Q: The target is a bacterial RiboL-PSP-HEPN domain-containing protein with this sequence: MTYVVNFRHADDVVAHLNDVVPTVKDPLLSAKYVGFVAVASVTVYEMAIKDIFITFAKKKHSVLGSFTESFFYRINGKIGIDAVKKDYIKRFGTKYLTRFENKIKAATRAHLLSDGRDIKNSYTNLITWRNDFAHAGKINATATYAEVVQAYEDGKEVVRCLAETMVR

The starting minibinder, 71 residues long, is: PTEAEKAARDARLKQIALDAIDELIAMKRAGNTDQARYDALLNRTFDAAGKLKNDYNVAEVLPKIVEYLRL

A model of the two together, with the target as the first chain:
């Protein structure tokens, strides 16, 4: 579970904002806290995803590890599910793409049955919300604090599917 | 813009956020009650941090924001 240490920074933000957000009277400041949770979430997801691929590649061959590390240094912010599949997983082979598709399908169905939430939508919503917040002139988030925090926890399941894919 | 120009912009945004959050921490520790100043610095912090593109620059700012929130 080495990739999960990357979540610590966003987990810490959420833990403290849970106590702060209910006391905030200014709706503009409240919206900035919501947007910042989306920023923190996407950041720690990207760090975890890079860690998963680099760790996998290093275990396979040191030269592949060096190449993979160099590749991820040159990209940023592109962690949508289609990008993960087509731009990253596919480079390691169709075996891993098939494995990921099976795992994410199973995890999505399980969470729909247990909670009624689609983990893929939660993950995608966080990326959209982070992009909206980062864009000049967008101060108000389109989600509530509770919604962005729940999406953060749901989206960890997408990252877990990737971690379970990028093995042997 | 070039990769060097992108990195310089990100470093400047990071430094703006770090300076603002350090002042917020200092004010809160001193018991400062100037709410308008808190609001201005919070806005500056989040506006700069929200524009950061480099994950490691965001990760450098996050612990400072947590420190502020804990006080």
């Amino acid at each position: 579970m080495t990739y999960v240490v990357n979540f610590r920074h966003a987990d810490d933000v959420v833990a403290h904002l849970n106590d702060v957000v209910p006391t905030v009277k200014d709706p503009l400041l409240s919206a900035k806290y919501v947007g910042f949770v989306a920023v923190a979430s996407v950041t720690v997801y990207e760090m975890a995803i890079k860690d998963i691929f680099i760790t996998f590649a290093k275990k396979k061959h040191s030269v592949l590890g060096s190449f993979t590390e160099s590749f991820f240094y040159r990209i940023n912010g592109k962690i949508g599910i289609d990008a993960v599949k087509k731009d990253y997983i596919k480079r390691f082979g169709t075996k891993y793409l098939t494995r990921f598709e099976n795992k994410i399908k199973a995890a999505t169905r399980a969470h729909l049955l247990s909670d009624g939430r689609d983990i893929k939508n939660s993950y995608t919503n966080l990326i959209t919300w982070r992009n909206d917040f980062a864009h000049a002139g967008k101060i108000n988030a389109t989600a509530t604090y509770a919604e962005v925090v729940q999406a953060y926890e749901d989206g960890k399941e997408v990252v877990r599917c990737l971690a379970e894919t990028m093995v042997r | 813009p070039t990769e060097a120009e992108k990195a310089a912009r990100d470093a400047r945004l990071k430094q703006i956020a770090l300076d603002a959050i350090d002042e917020l921490i200092a004010m809160k520790r001193a018991g400062n009650t100037d709410q308008a100043r808190y609001d201005a610095l919070l806005n500056r912090t989040f506006d700069a941090a929200g524009k950061l593109k480099n994950d490691y620059n965001v990760a450098e700012v996050l612990p400072k924001i947590v420190e502020y929130l804990r006080l």

What is the site like?

A: It is mostly helical. Target residues V13, L17, L29, Y33, F36, V39 and M47 offer nonpolar surface, and among them lie polar and charged ones such as H9, D12, H16, K32, E46, K50, N76 and R130. All structures here, and all verdicts on whether an edit strengthens, weakens or maintains binding, are computed rather than measured. Each step is compared with the template, meaning the best design so far.

Q: What do F46I in binder helix 2 and L69A in helix 3 do to the starting design?

A: Computed binding goes down. Both edits shrink a hydrophobic side chain, which may leave less surface to bury. Neither the start nor this variant can be placed reliably on the target, however, so no particular contact can be blamed.

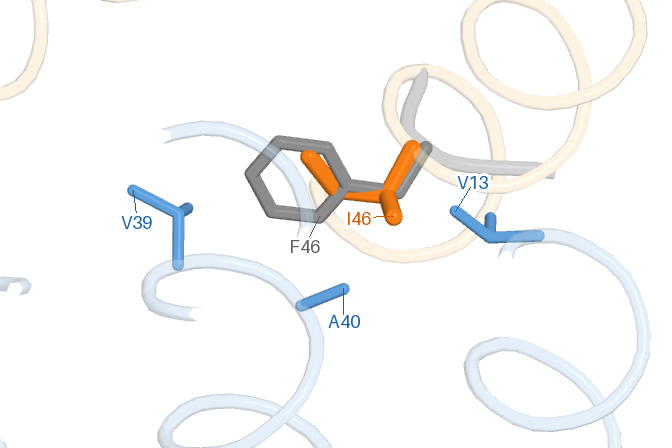
F46I near target V13, V39 and A40, with the old binder laid onto the new pose, the old side chain gray, the new one orange and target residues blue. Throughout, dashed lines are the polar contacts of just the one model drawn; the text counts only contacts that most of the models share.

Q: How about N43S in helix 2 with D55P in helix 3?

A: Predicted affinity decreases. Serine shortens a polar side chain, while proline removes a negative charge and restricts the backbone. The binding arrangement is still uncertain, and the two effects cannot be separated.

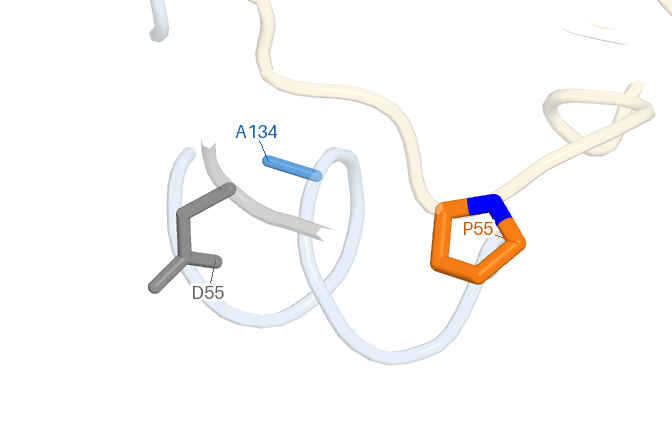
D55P and target A134, with the old binder laid onto the new pose.

Q: And K51D, at the end of helix 2, with L69K?

A: This is expected to be a weaker binder than the start. One edit reverses a charge and the other puts a charge in place of a hydrophobic group, but there are no trustworthy contacts to show which matters.

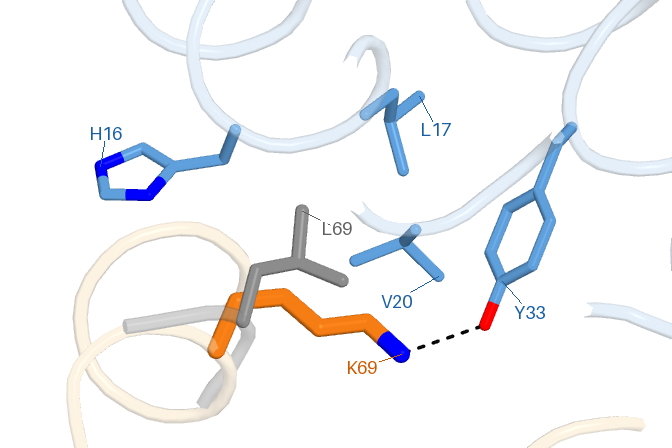
L69K among target H16, L17, V20 and Y33.

Q: What follows from V66K and L69V, both in helix 3?

A: Computed binding drops, so the start remains the template. Lysine is costly to bury and valine has less reach than leucine, so the helix may offer a poorer nonpolar face. That is only an inference, since neither design settles into a clear position.

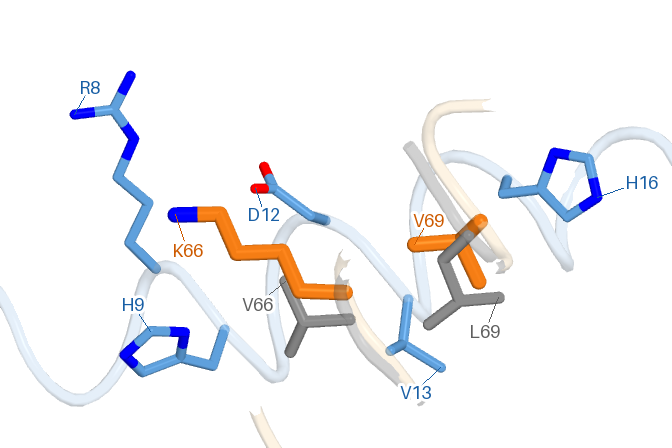
L69V and V66K near target R8, H9, D12, V13 and H16, with the old binder laid onto the new pose.

Q: The next step pairs D55R with R70K, at opposite ends of helix 3. What happens?

A: Predicted affinity increases greatly, and this becomes the template. The binder now takes a well-defined position. Its R55 lies against target E46 and K50, forms a salt bridge with E46, and hydrogen-bonds to target N76 and the backbone of F72 and I75. Binder K70 rests on target H16.

Arginine plausibly suits the acidic E46 better than aspartate does, despite the positive K50 nearby. The edits arrive together, though, so neither gets sole credit.

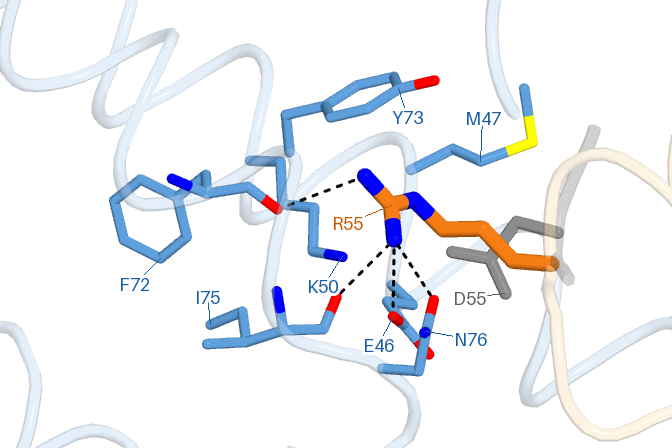
D55R with target E46, M47, K50, F72, Y73, I75 and N76.

Q: What does Y38I in helix 2 do by itself?

A: It sends computed binding far down. Neither tyrosine nor isoleucine keeps a consistent contact with the target, so the interface does not explain the loss. The tyrosine may support the binder's own fold.

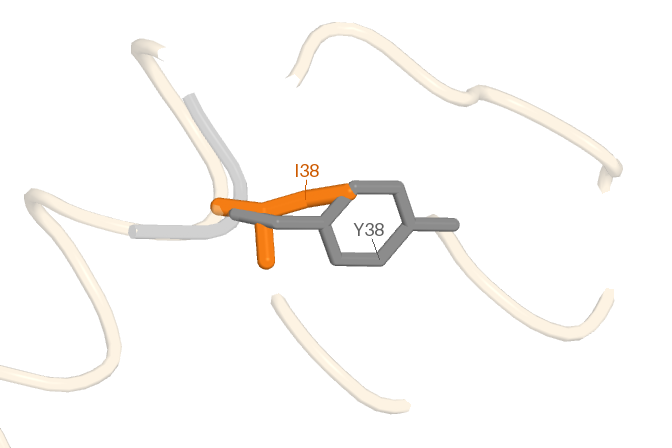
Y38I, with no target residue close enough to be drawn.

Q: What about F46T together with V66L?

A: A much weaker binder is expected. In the template, F46 nestles against target K32, Y33 and F36, and V66 meets target D12 and V13. The variant has no dependable placement. Threonine probably cannot cover the ring's aromatic patch, and leucine may fit poorly where the compact valine sits.

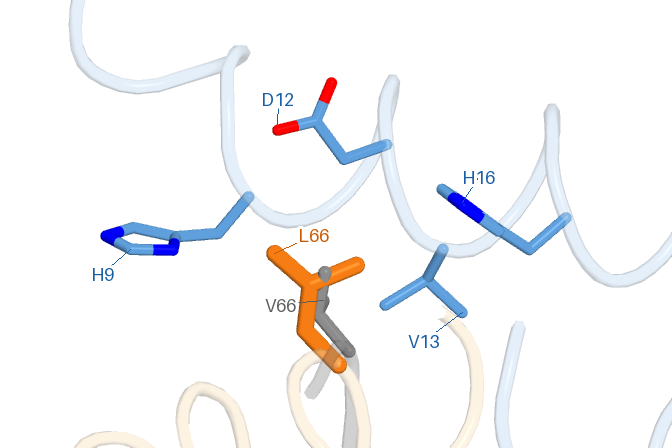
V66L beside target H9, D12, V13 and H16.

Q: And K51V with P63K, in the middle of helix 3?

A: Predicted affinity decreases sharply. Binder K51 only grazes target A134 in the template, while P63 sits against target H9. After the edits, the binder's position is unclear. Trading a compact ring for a long, charged chain could disturb the fit, and valine is a poorer helix former than lysine, so either edit could contribute.

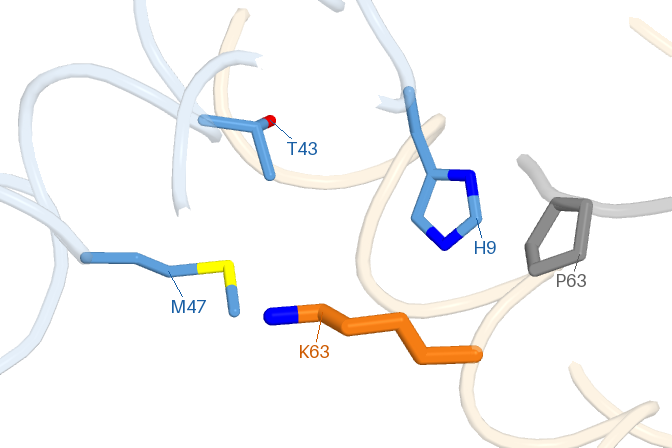
P63K near target H9, T43 and M47, with the variant laid onto the earlier design's pose.

Q: How does F46R fare alone?

A: Computed binding falls steeply. The phenylalanine's packing against target K32, Y33 and F36 gives way to an unreliable arrangement. This single edit shows that the position matters in the predictions. The likely reason is that a nonpolar ring suits those aromatic neighbours, whereas arginine brings positive charge toward target K32.

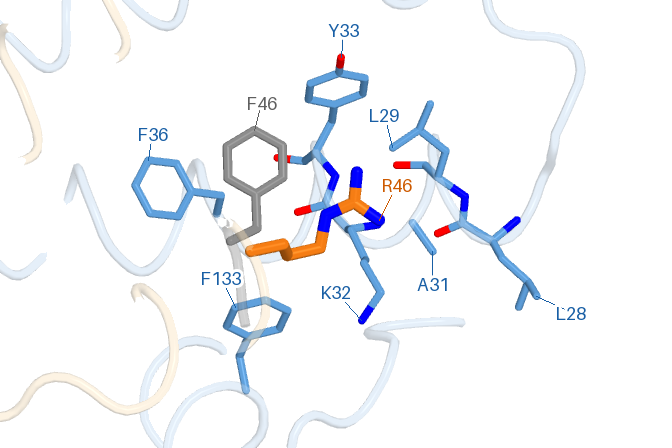
F46R near target L29, K32, Y33, F36 and F133, with the variant laid onto the earlier design's pose.

Q: What comes of K53R, in the loop between helices 2 and 3, plus R55P?

A: The pair is expected to make a far weaker binder. Template K53 lightly brushes target N76 and R130, and R55 supplies the salt bridge to target E46 and the neighbouring hydrogen bonds. Proline cannot make those bonds, and arginine at 53 keeps a positive charge that could repel target R130. The variant's own contacts are too uncertain to read.

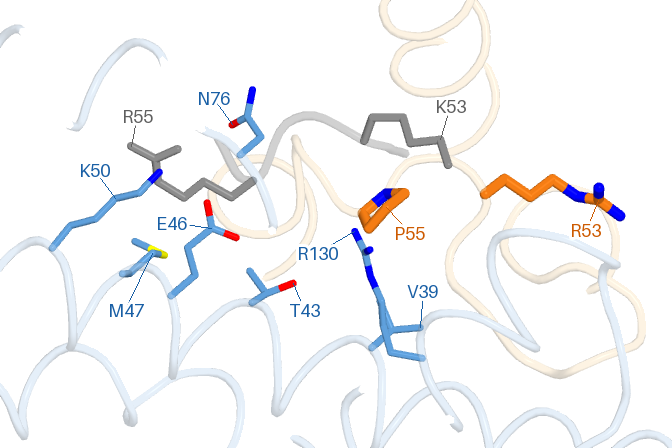
R55P and K53R near target T43, E46, M47, K50, N76 and R130, with the variant laid onto the earlier design's pose.

Q: What is the effect of P63H and K70Q?

A: There is a large decrease in predicted affinity. The template sets P63 against target H9 and K70 against target H16, whereas the variant finds no convincing position. Histidine adds bulk, and glutamine is shorter than lysine and uncharged, but their shares in the loss are unknown.

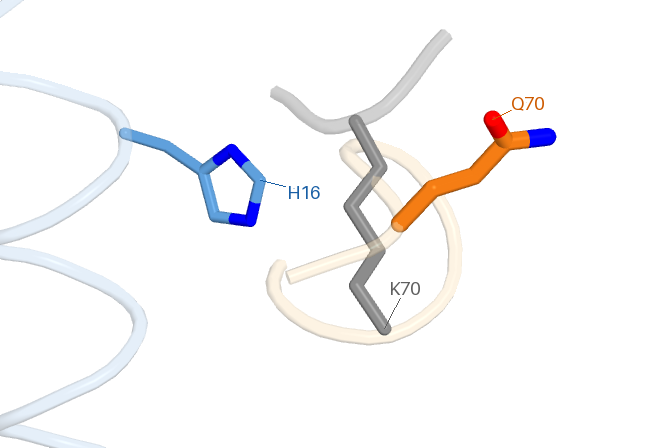
K70Q and target H16, with the variant laid onto the earlier design's pose.

Q: Suppose two lysines become aromatic, with K53F and K70Y?

A: Computed binding goes down a long way, leaving the D55R, R70K design as the template. Its light touch from K53 on target N76 and R130, and its K70 contact with target H16, have no reliable counterparts in the variant. A broad, rigid ring may be hard to accommodate at either place.

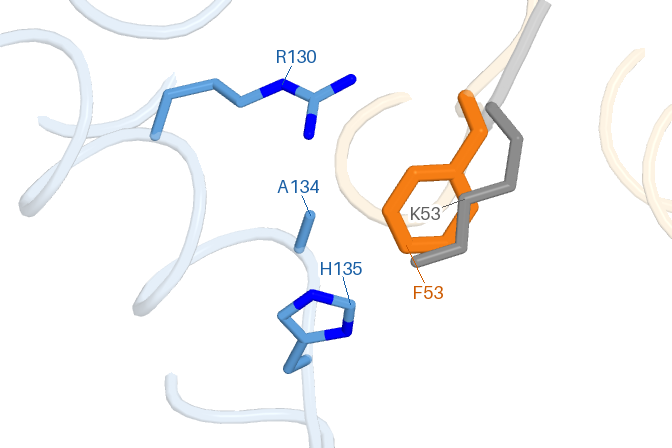
K53F with target R130, A134 and H135.

Q: And K53L combined with R55P?

A: Computed binding goes up greatly, and both edits enter the template. Binder L53 just skims target N76 and no longer touches R130. P55 gives up the arginine's salt bridge and hydrogen bonds, escapes its closeness to target K50, and fits against target T43, E46 and M47. Elsewhere, binder F46 gains target F133, Y56 moves from target Y73 to M47, and L62 gains target V13, while P63 loses target H9.

This variant differs from the K53R, R55P one only at position 53, so with P55 present the predictions strongly prefer leucine to arginine. Avoiding positive charge near target R130 is a plausible reason, though the K53F, K70Y result suggests that removing the charge is not always enough.

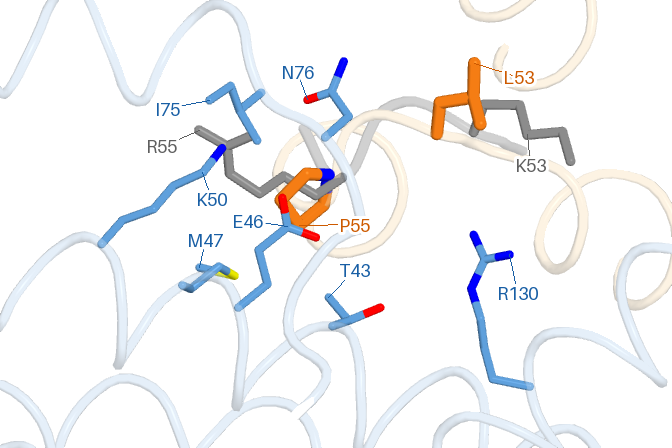
R55P and K53L with target T43, E46, M47, K50, I75, N76 and R130.

Q: What does V66M do to this template?

A: Predicted affinity decreases heavily. Methionine touches the same target residues as valine: D12, V13 and H16. Elsewhere, binder N43 gains target K32 and P55 gains target N76, but F46, P55 and L62 lose target F133, M47 and V13 respectively. The longer side chain seems to shift the binder at the expense of nonpolar packing.

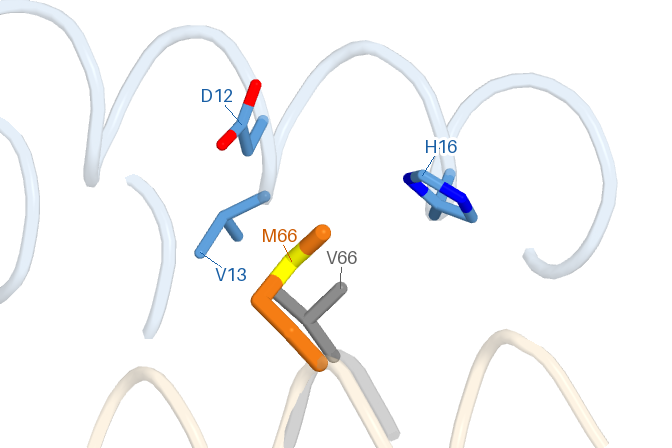
V66M against target D12, V13 and H16.

Q: How do L53K and Y56D, early in helix 3, turn out?

A: They are expected to give a weaker binder, so the template stays. Lysine at 53 puts a positive charge close to target R130, where leucine only skims N76. Aspartate at 56 loses the tyrosine's packing on target M47 and finds no lasting partner. Both repulsion and lost packing could contribute.

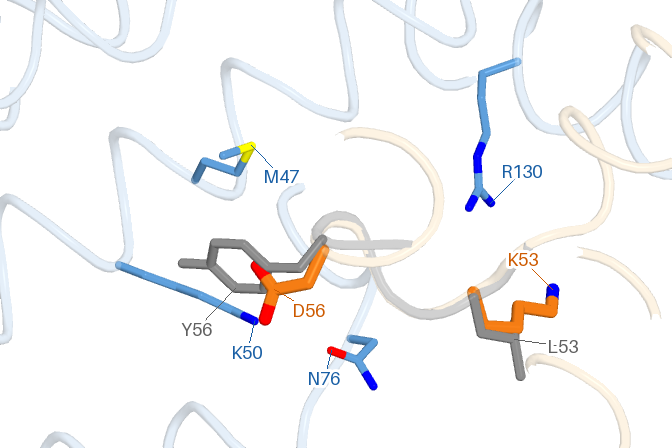
L53K and Y56D with target M47, K50, N76 and R130.

Q: What about I65F in helix 3?

A: Predicted affinity increases, and the edit is kept. Like isoleucine, phenylalanine lies against target F36, where a ring may make a better aromatic partner. Helix 2 also gains contacts: binder D39 reaches target L29, and N43 both touches and hydrogen-bonds to target K32. These changes apparently outweigh P55 losing target M47 and L69 losing target V20 and Y33.

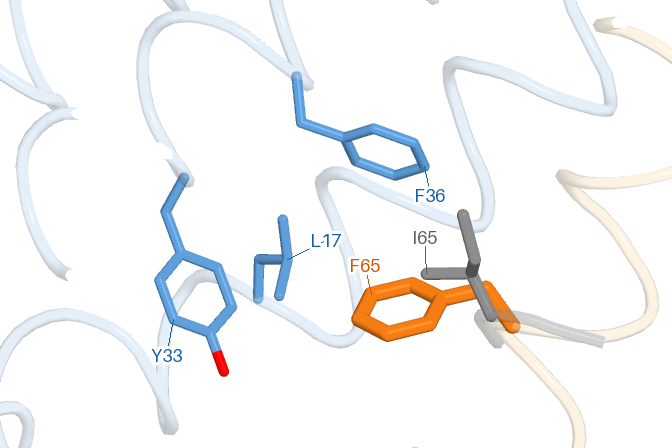
I65F with target L17, Y33 and F36.

Q: Which design is best overall?

A: The one carrying K53L, D55P, I65F and R70K relative to the start, which is expected to be a far stronger binder. Its sequence is: PTEAEKAARDARLKQIALDAIDELIAMKRAGNTDQARYDALLNRTFDAAGKLLNPYNVAEVLPKFVEYLKL

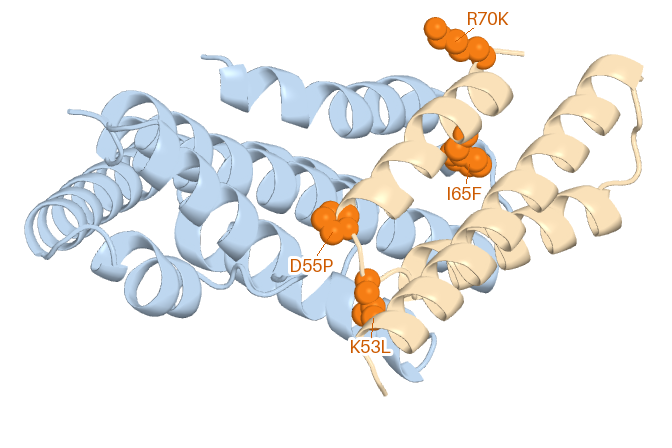
The whole final complex, with the target pale blue, the binder pale orange and the side chains that differ from the start as orange spheres.

Q: So what does this target want from a binder?

A: The predictions favor a nonpolar core around target F36, made of aromatic F46 and F65 together with A49 and L62. Along helix 3, they favor a compact valine at 66 against target D12, V13 and H16, with L69 and K70 also meeting H16. Near target T43, E46 and M47, the best design uses P55 and Y56, with proline favored only alongside the uncharged L53.

Polar contacts complete the modelled interface. Binder N43 hydrogen-bonds to target K32, D47 forms a salt bridge with it, and the backbone of G50 and L52 hydrogen-bonds to target R130.

The clearest things to avoid are arginine at binder position 46, methionine at 66, arginine at 53 alongside P55, and isoleucine in place of Y38, even though that residue has no stable target contact. More tentatively, because the evidence comes from paired edits, the predictions disfavor shrinking or charging L69, replacing P63, or putting an acid at 56.